# Side-chain changes in an antibody Fv against a Dabb family protein

Target, a Dabb family protein from Eubacteriales (possibly a single domain of it): MIRHIVAWAHQKGFSAEENQHNAQKVKETLEALKGQIEGVVELEVLIDPLDTSDKSVMLISLFASQAALAAYQVHPAHLEAAGFVKSVMEERICLDFDLG

Starting antibody Fv: VH: DVQLQESGPSLVKPSQTLSLTCSVTGDSVTRGDYSWIRKFPGNRLEYMGYVNRLGGAVYNPSLKSRISITRDTSKNQYYLDLNSVTTEDTATYYCANDDKLYWGQGTLVTVSA VL: DIVLTQSPATLSVTPGNSVSLSCRASQSIVRGLHWYQQKSHESPRLLIKAASERASGIPSRFSGSGSGTDFTLSINSVETEDFGMYFCQQDFSAISTFGGGTKLEIK

Predicted complex (target, then binder):
């Protein structure tokens, strides 16, 4: 199984209220992909960081295989969701681990 | 520092396949999406597609039947193949990294009989 | 496809004056709009990302504004090295599109 973690900062230029609204929409949009894309075992988006967090939004997901993660990355539903995410988020980091 | 460098032929005949290489130094092609972009005579830019961190590609629908973007992670290179070219494919071809901060110098490819 | 319309096509300015360049999207792209400069015989150079954030190393005389469909690149006190082509680009869709460009030239 593959652990796929992505984290972002909010883009500059949004108010705190806009950041909260945008984060909620990122969460809803990405979590909906679990029901649309085969091979997604877990997918959760965390949007309420503590003050000690370097990033503000995190996707934590689990895929059945590397092939499932690869199919997810090019799936039309994921590509559409990524458009909104890119429009409100920045400083993306990605961690991928093979859990065996 | 990330550097990208295009290489390949400067002249291709109609109906042939245009094949270009982008060599990447200072970063890994497995660490982001890597793109091909072309600039036509008259300053029109077209985003052709990209290869992702896992080697999957996403293509401009206008090119989907003719385009292939692949990579070789051991050489840290990625490639453009554009089949069945016509004179309308004459352009300067650029490779660029994920956030478009780093571009290659560009290579002019002329399609002519 | 998301169409980006840049205006004007050509903008003539005396160095030291300020200018504004427009980019209009055919649908809302929120802040998914980026600005590039391209001088003759050079690769494009990223100036502004996400509508308003200057890229590293870009002088403070460049600024961006806008959201949704209407975006502006402003150059305060144009310098001689600023002449060239300026392009907007959206990455809201999986396959980006570019505007047609604005040529900034000496008056």
């Amino acid at each position: 199984m593959i652990r796929h973690i992505v984290a972002w900062a909010h883009q500059k230029g949004f108010s705190a209220e806009e950041n909260q609204h945008n984060a909620q929409k990122v969460k809803e949009t990405l979590e909906a992909l679990k029901g649309q894309i085969e091979g997604v075992v877990e997918l959760e988006v965390l949007i309420d960081p503590l003050d000690t967090s370097d990033k503000s939004v995190m996707l934590i997901s689990l895929f059945a295989s590397q092939a499932a993660l690869a199919a997810y990355q090019v799936h039309p539903a994921h590509l559409e969701a990524a458009g909104f995410v890119k429009s409100v988020m920045e400083e993306r980091i990605c961690l991928d681990f093979d859990l065996g | 520092d990330v550097q990208l460098q295009e290489s390949g032929p400067s002249l291709v005949k109609p109906s042939q396949t245009l094949s270009l290489t982008c060599s990447v130094t200072g970063d890994s092609v497995t660490r982001g999406d890597y793109s091909w972009i072309r600039k036509f005579p008259g300053n029109r830019l077209e985003y052709m597609g990209y290869v992702n961190r896992l080697g999957g590609a996403v293509y401009n629908p206008s090119l989907k039947s003719r385009i292939s973007i692949t990579r070789d992670t051991s050489k840290n290179q990625y490639y453009l193949d554009l089949n069945s070219v016509t004179t309308e494919d004459t352009a300067t071809y650029y490779c660029a990294n994920d956030d478009k901060l780093y571009w290659g110098q560009g290579t002019l490819v002329t399609v002519s009989a | 496809d998301i169409v980006l319309t840049q205006s004007p096509a050509t903008l003539s300015v005396t160095p030291g004056n300020s200018v504004s360049l427009s980019c209009r999207a055919s649908q809302s792209i929120v802040r998914g709009l980026h600005w590039y400069q391209q001088k003759s015989h050079e690769s494009p150079r990223l100036l502004i990302k996400a509508a308003s954030e200057r890229a590293s190393g870009i002088p403070s005389r460049f600024s961006g504004s806008g959201s949704g469909t209407d975006f502006t690149l402003s150059i305060n006190s144009v310098e001689t090295e600023d002449f060239g082509m300026y392009f907007c680009q959206q990455d809201f869709s999986a396959i980006s599109t570019f505007g047609g460009g604005t040529k900034l030239e000496i008056k």

Antibody residues carry the prefix HC (heavy chain) or LC (light chain), and residues without a prefix belong to the target. Numbering is sequential along each chain. All structures and binding effects described here come from prediction, and none was measured.

The site consisted mainly of helical surface and neighbouring loops. In the starting model, HC L54 lay against L69, A70 and Q73, while HC V58 and LC A94 shared L79. LC F92 covered G83, F84 and S87, LC V30 met S87, and LC D91 made a backbone hydrogen bond with K86. Among the loops, LC R31 rested on F14, HC R53 lay near R92, and LC E53 lay near E90.

Each candidate was built from the best design so far, called the reference, and compared with it. The starting Fv was the first reference.

## LC F92Y

LC F92, in CDR-L3, laid its ring across G83, F84 and S87. With tyrosine in its place, the candidate scored above the starting Fv and became the reference. The new ring covered the same residues. Glycine leaves an open spot on a helix that suits a flat side chain, and tyrosine kept that fit while adding a hydroxyl. The contacts did not reveal why this helped.

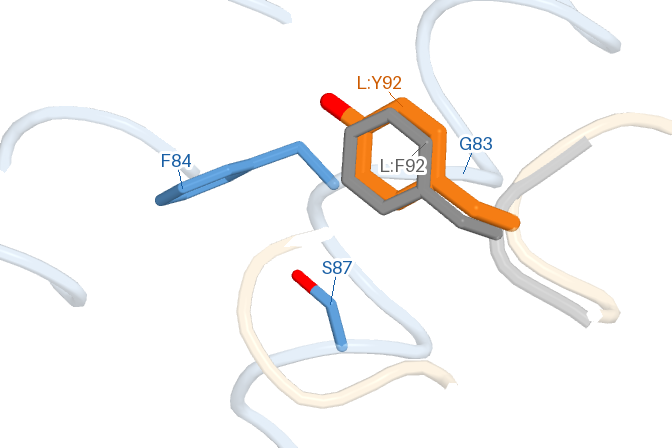
LC F92Y beside G83, F84 and S87, with the old side chain in gray, the new one in orange and target residues in blue. The close-ups each come from a single predicted structure, whose polar contacts are dashed; the text counts only contacts that most of the models share.

## HC V29I

HC V29, in CDR-H1, had no lasting contact with the target. Lengthening it to isoleucine gave a candidate that scored about level with the reference, and the change was not kept. Isoleucine also stayed clear of the target, so its extra carbon presumably had nothing to contribute.

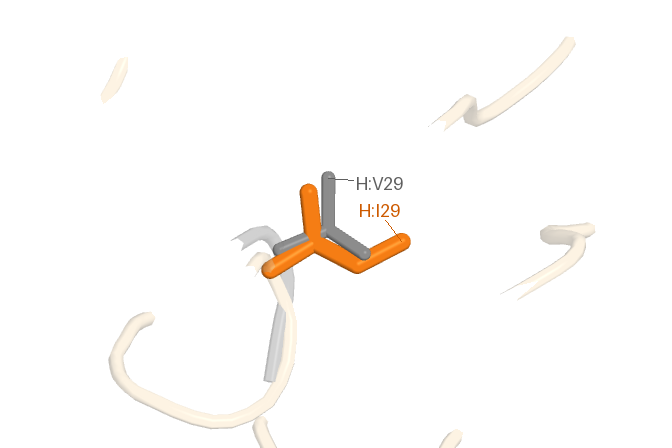
HC V29I, with no target residue near enough to be drawn.

## LC R31G and LC S93G

LC R31 in CDR-L1 rested on F14, and LC S93 in CDR-L3 grazed K86. Both became glycine. This candidate scored far below the reference and was discarded. It could not be placed reliably on the target. Removing the arginine's long contact surface may have been costly, and glycines may have loosened both loops, but the paired changes could not be judged separately.

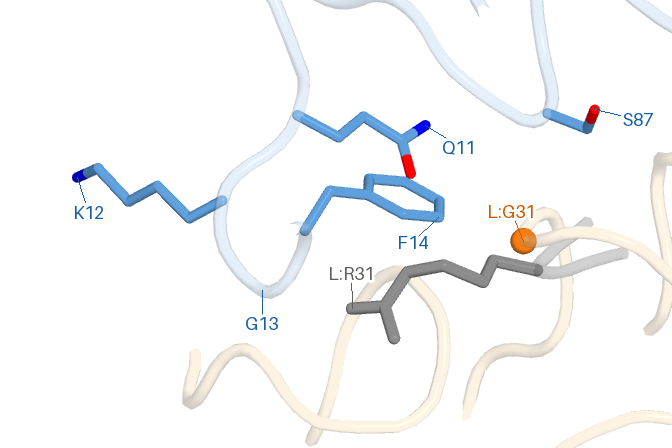
LC R31G with Q11, K12, G13, F14 and S87.

## HC G56V and LC Y92S

HC G56, in CDR-H2, lightly touched V74, while LC Y92 covered G83, F84 and S87. Replacing them with valine and serine put the candidate far below the reference, which stood. Again the prediction gave no dependable binding arrangement. Serine could hardly cover the area of an aromatic ring, and a branched valine may have crowded or strained CDR-H2. Either or both could have been responsible.

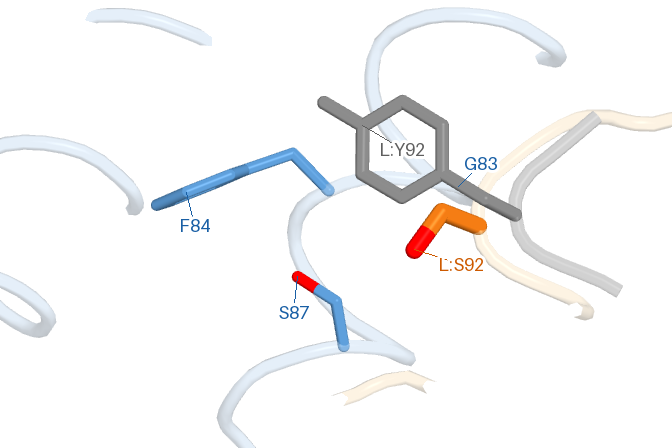
LC Y92S with G83, F84 and S87.

## HC Y50F and HC G56F

Phenylalanine replaced both HC Y50, which brushed L79, and HC G56, which brushed V74. The pair scored far below the reference and was dropped. HC F50 made no persistent target contact, while HC F56 lay against A70. A new hydrophobic contact was thus no guarantee of improvement. The bulky ring may have disturbed the loop, although the lost tyrosine hydroxyl could also have mattered.

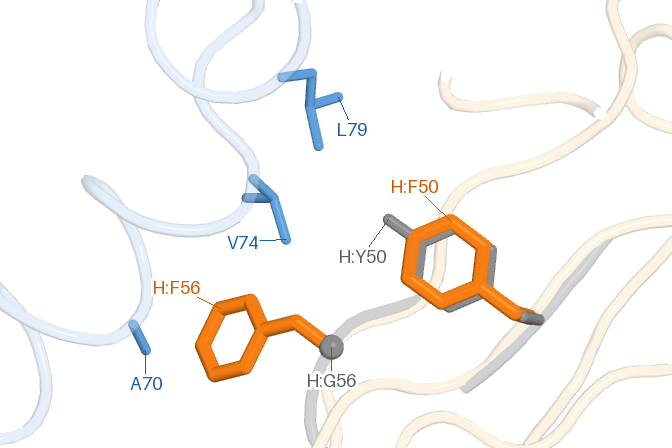
HC G56F and HC Y50F with A70, V74 and L79.

## LC S52I

LC S52, in CDR-L2, made no regular contact with the target. The isoleucine candidate scored far above the reference and replaced it. LC I52 just reached K12 and G13, and LC R31 gained a contact with G13. The gain was large for so light a touch. A longer nonpolar side chain may have helped seat this target loop against the light chain, allowing a neighbour to engage it too.

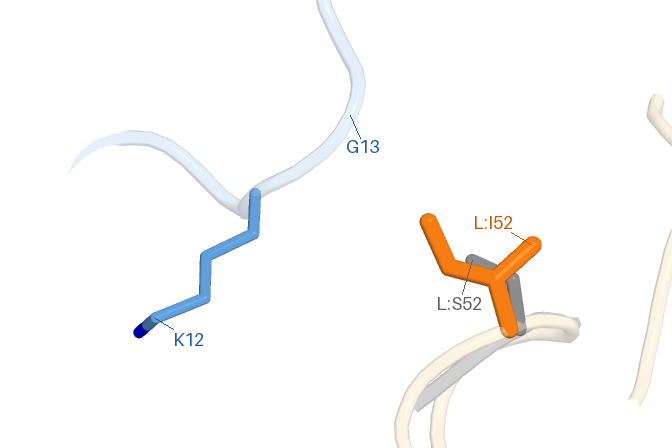
LC S52I with K12 and G13.

## HC L54E and LC G32S

HC L54, which lay against L69 and A70, became glutamate, and LC G32, at the edge of S87, became serine. Together they scored about the same as the reference, and neither was retained. HC E54 contacted A70 and hydrogen-bonded to Q73, but it left L69 and came close to the negative charge of D96. LC S32 skimmed K86 and S87. The new hydrogen bond may have been offset by repulsion and the lost hydrophobic contact.

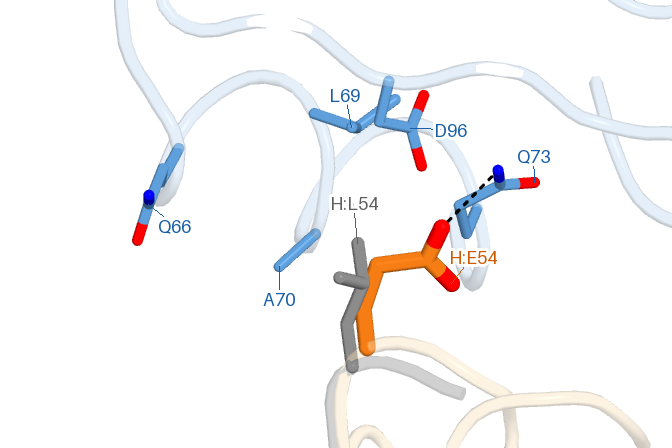
HC L54E with Q66, L69, A70, Q73 and D96.

## LC A94V

LC A94, in CDR-L3, sat against L79. Enlarging it to valine produced a candidate that scored below the reference, so alanine stayed. Valine still met L79, but HC V58 lost its contact with V74. Both chains converged on this patch, and the added bulk probably nudged the target away from the heavy chain.

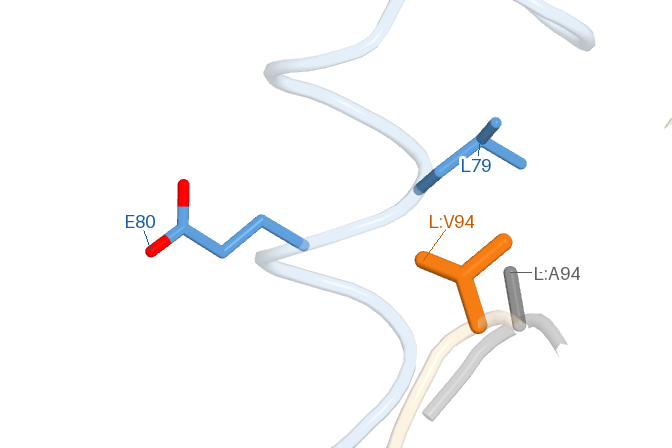
LC A94V with L79 and E80.

## HC A57D and LC Y92S

HC A57, which lightly touched V74, became aspartate, and serine replaced the LC Y92 ring over G83, F84 and S87. The candidate fell below the reference and was set aside.

HC D57 remained at the edge of V74, while LC S92 only grazed the ring's former partners. LC V30 traded F84 for F14 and V88, LC R31 gained a backbone-to-backbone hydrogen bond with S87, and LC D91 lost its bond to K86. This pattern suggested that the light chain had shifted without the ring, though the added charge near V74 may also have contributed to the decline.

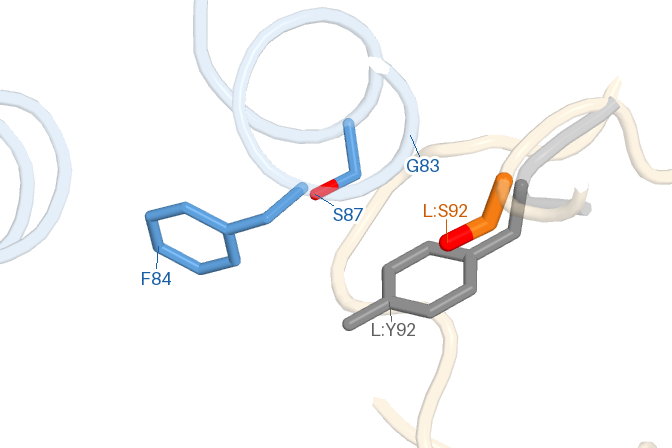
LC Y92S with G83, F84 and S87.

## LC I52T

LC I52 made light contact with K12 and G13. Threonine at this position scored below the reference, and isoleucine was retained. Like the original serine, threonine had no consistent target contact. It shares isoleucine's branching but is shorter and more polar, which suggested that reach and nonpolar surface mattered here.

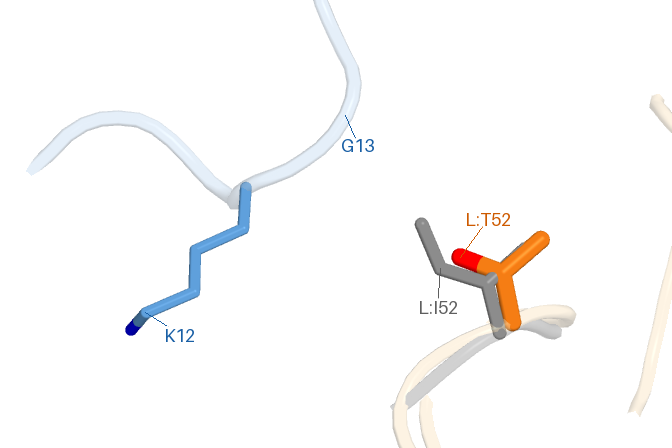
LC I52T with K12 and G13.

## HC R53M

In the reference, HC R53 of CDR-H2 lay against C94 and close to the like charge of R92. A methionine candidate scored below the reference and was not pursued. Methionine only brushed R92 and no longer contacted C94. Removing the charge apparently did not repay the loss of arginine's packing, so a nearby like charge was not sufficient evidence of a poorly suited residue.

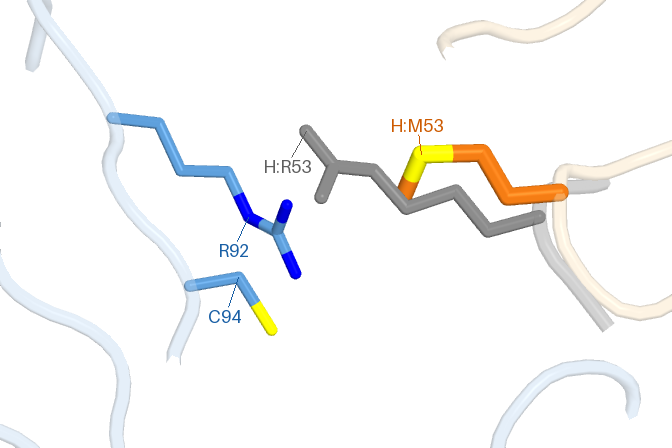
HC R53M with R92 and C94.

## LC E53Q and LC S93T

LC E53, in CDR-L2, faced the like charge of E90 and became glutamine. LC S93, which grazed K86, became threonine. Scoring above the reference, this candidate took its place with both changes.

LC Q53 hydrogen-bonded to E90, while LC T93 touched K86 as lightly as serine had. LC A50 gained a contact with Q11, and LC R31 lost a hydrogen bond to the K12 backbone. Glutamine keeps glutamate's length but replaces its charge with an amide that can donate a hydrogen bond. That was a plausible source of the gain, although neither change was tested alone.

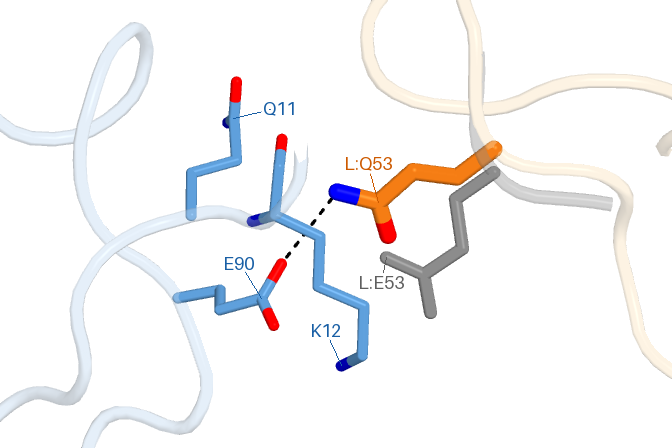
LC E53Q with Q11, K12 and E90.

## HC G56D and LC V30L

Aspartate replaced HC G56 next to V74, and leucine replaced LC V30, which lay against F84 and S87. The result scored below the reference, and both changes were dropped. HC D56 skimmed A70 and V74, LC L30 kept the valine's partners, and LC D91 gained packing with K86. A carboxylate beside nonpolar residues may have been unfavorable, but a cost from the larger leucine could not be excluded.

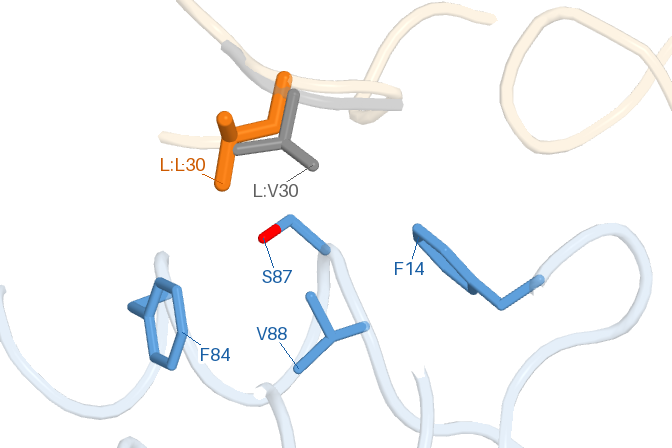
LC V30L with F14, F84, S87 and V88.

## HC L54R and LC Y92W

HC L54, against L69 and A70, became arginine, while LC Y92, over G83, F84 and S87, became tryptophan. The candidate scored below the reference and was not adopted. HC R54 contacted L69, A70 and Q73, hydrogen-bonded to H4 and Q73, and formed a salt bridge with D96. Tryptophan covered the same residues as tyrosine. These contacts did not explain the decline, which might have reflected the cost of burying a charge or fitting a larger ring.

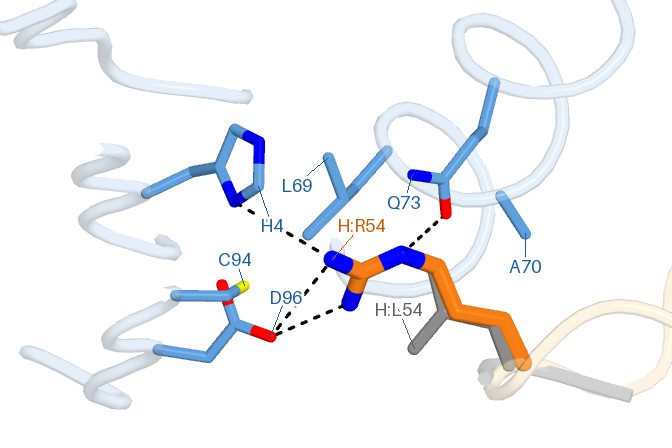
HC L54R with H4, L69, A70, Q73, C94 and D96.

## LC I52V

LC I52, at the edge of K12 and G13, was shortened by one carbon to valine. This placed the candidate below the reference, so isoleucine remained. Valine grazed only K12, and LC A50 lost its contact with Q11. Taken with serine and threonine, the result suggested that nonpolar character alone was insufficient and that isoleucine's length helped it meet the loop.

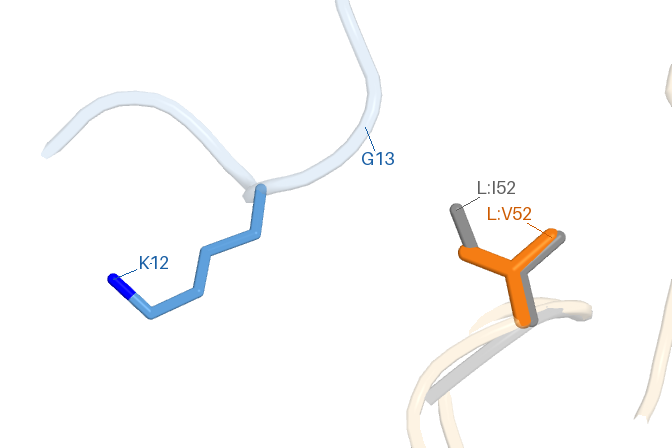
LC I52V with K12 and G13.

## HC Y50H and HC G56A

HC Y50, which brushed L79, became histidine, and HC G56, which brushed V74, became alanine. The reference was kept, as the candidate scored below it. Histidine lost the touch on L79, and alanine stayed in marginal contact with V74. Every candidate that replaced HC G56 had scored lower, consistent with a need for glycine's small size or backbone freedom. Each also carried a second change, however, so this remained an inference.

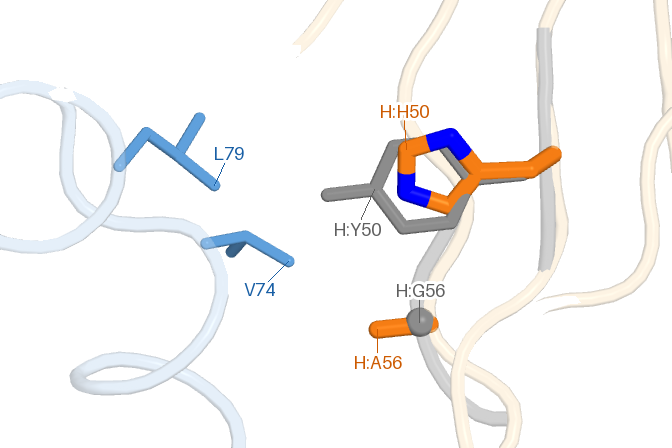
HC G56A and HC Y50H with V74 and L79.

## LC V30Q

LC V30, in CDR-L1, lay against F84 and S87. When glutamine was substituted, the candidate scored below the reference and was discarded. Glutamine kept the S87 contact but lost F84. A long, flexible polar side chain probably fitted the aromatic ring less well than compact valine did.

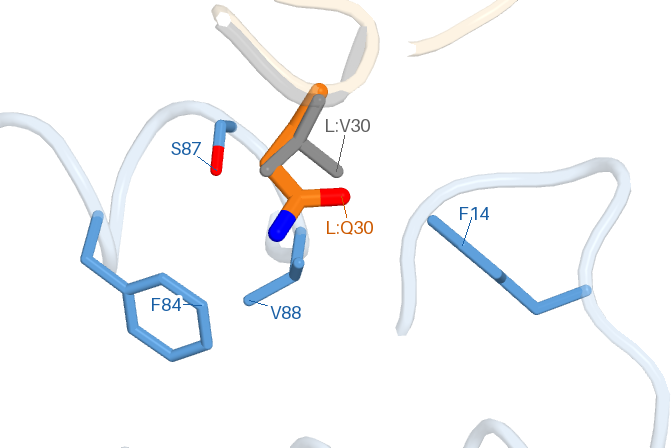
LC V30Q with F14, F84, S87 and V88.

## LC V30T

The same valine, against F84 and S87, was changed to threonine. This candidate scored roughly level with the reference, and valine was kept. Threonine preserved the F84 contact and hydrogen-bonded to S87. LC D91 gained packing with K86, while LC A50 lost Q11. Threonine has nearly the shape of valine, which probably explained why it was tolerated where glutamine was not.

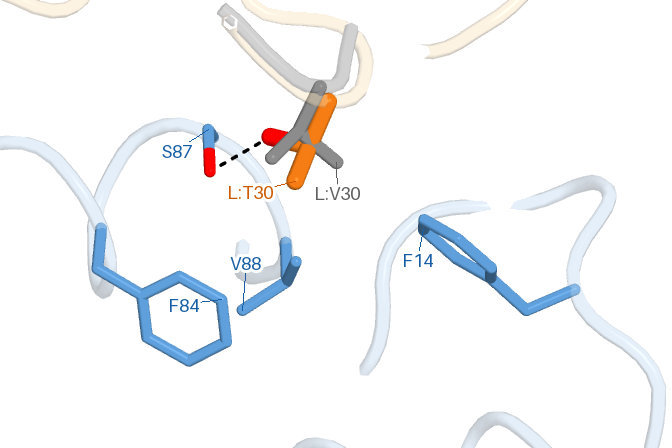
LC V30T with F14, F84, S87 and V88.

## The resulting design and what the target favors

The best design overall carried LC F92Y, LC S52I, LC E53Q and LC S93T, with the heavy chain unchanged. It scored far above the starting Fv, and its interface was predicted with confidence.

Final sequence: VH: DVQLQESGPSLVKPSQTLSLTCSVTGDSVTRGDYSWIRKFPGNRLEYMGYVNRLGGAVYNPSLKSRISITRDTSKNQYYLDLNSVTTEDTATYYCANDDKLYWGQGTLVTVSA VL: DIVLTQSPATLSVTPGNSVSLSCRASQSIVRGLHWYQQKSHESPRLLIKAAIQRASGIPSRFSGSGSGTDFTLSINSVETEDFGMYFCQQDYTAISTFGGGTKLEIK

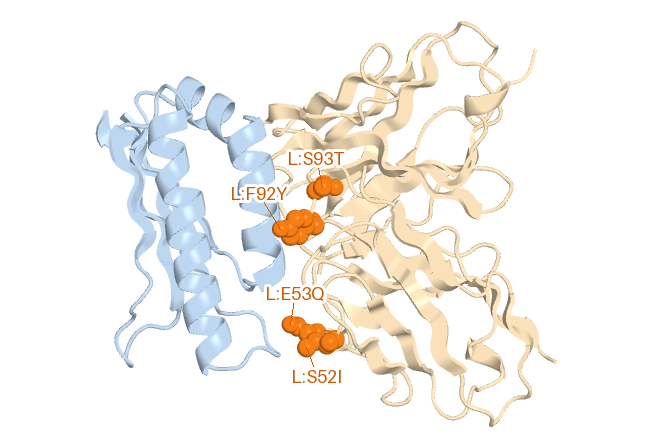
The final complex, with the target in pale blue, the binder in pale orange and side chains that differ from the start as orange spheres.

On the helical surface, the predictions favored an aromatic ring at LC 92 over G83, F84 and S87, with tyrosine preferred to phenylalanine. Beside it, LC 30 suited a compact branched residue, valine or threonine, against F84, and LC D91 supplied a backbone hydrogen bond to K86. A small alanine at LC 94 met L79 while leaving HC V58 against V74 and L79. HC L54 covered L69 and A70, and candidates with charged replacements there brought no net gain.

At the loops, the predictions favored isoleucine at LC 52 near K12 and G13, the change that gave the largest gain. LC R31 lay on F14 and hydrogen-bonded to the G13 backbone, and LC A50 met Q11. A neutral hydrogen-bond donor at LC 53 appeared to suit E90, though it was tested only alongside LC T93. Arginine was preferred to methionine at HC 53 despite the nearby R92.

The predictions argued against shortening LC I52, enlarging LC A94 or placing a long polar residue at LC 30. Less certainly, because the evidence came from paired changes, they also discouraged removing the LC 92 ring, stripping the LC R31 side chain or replacing HC G56.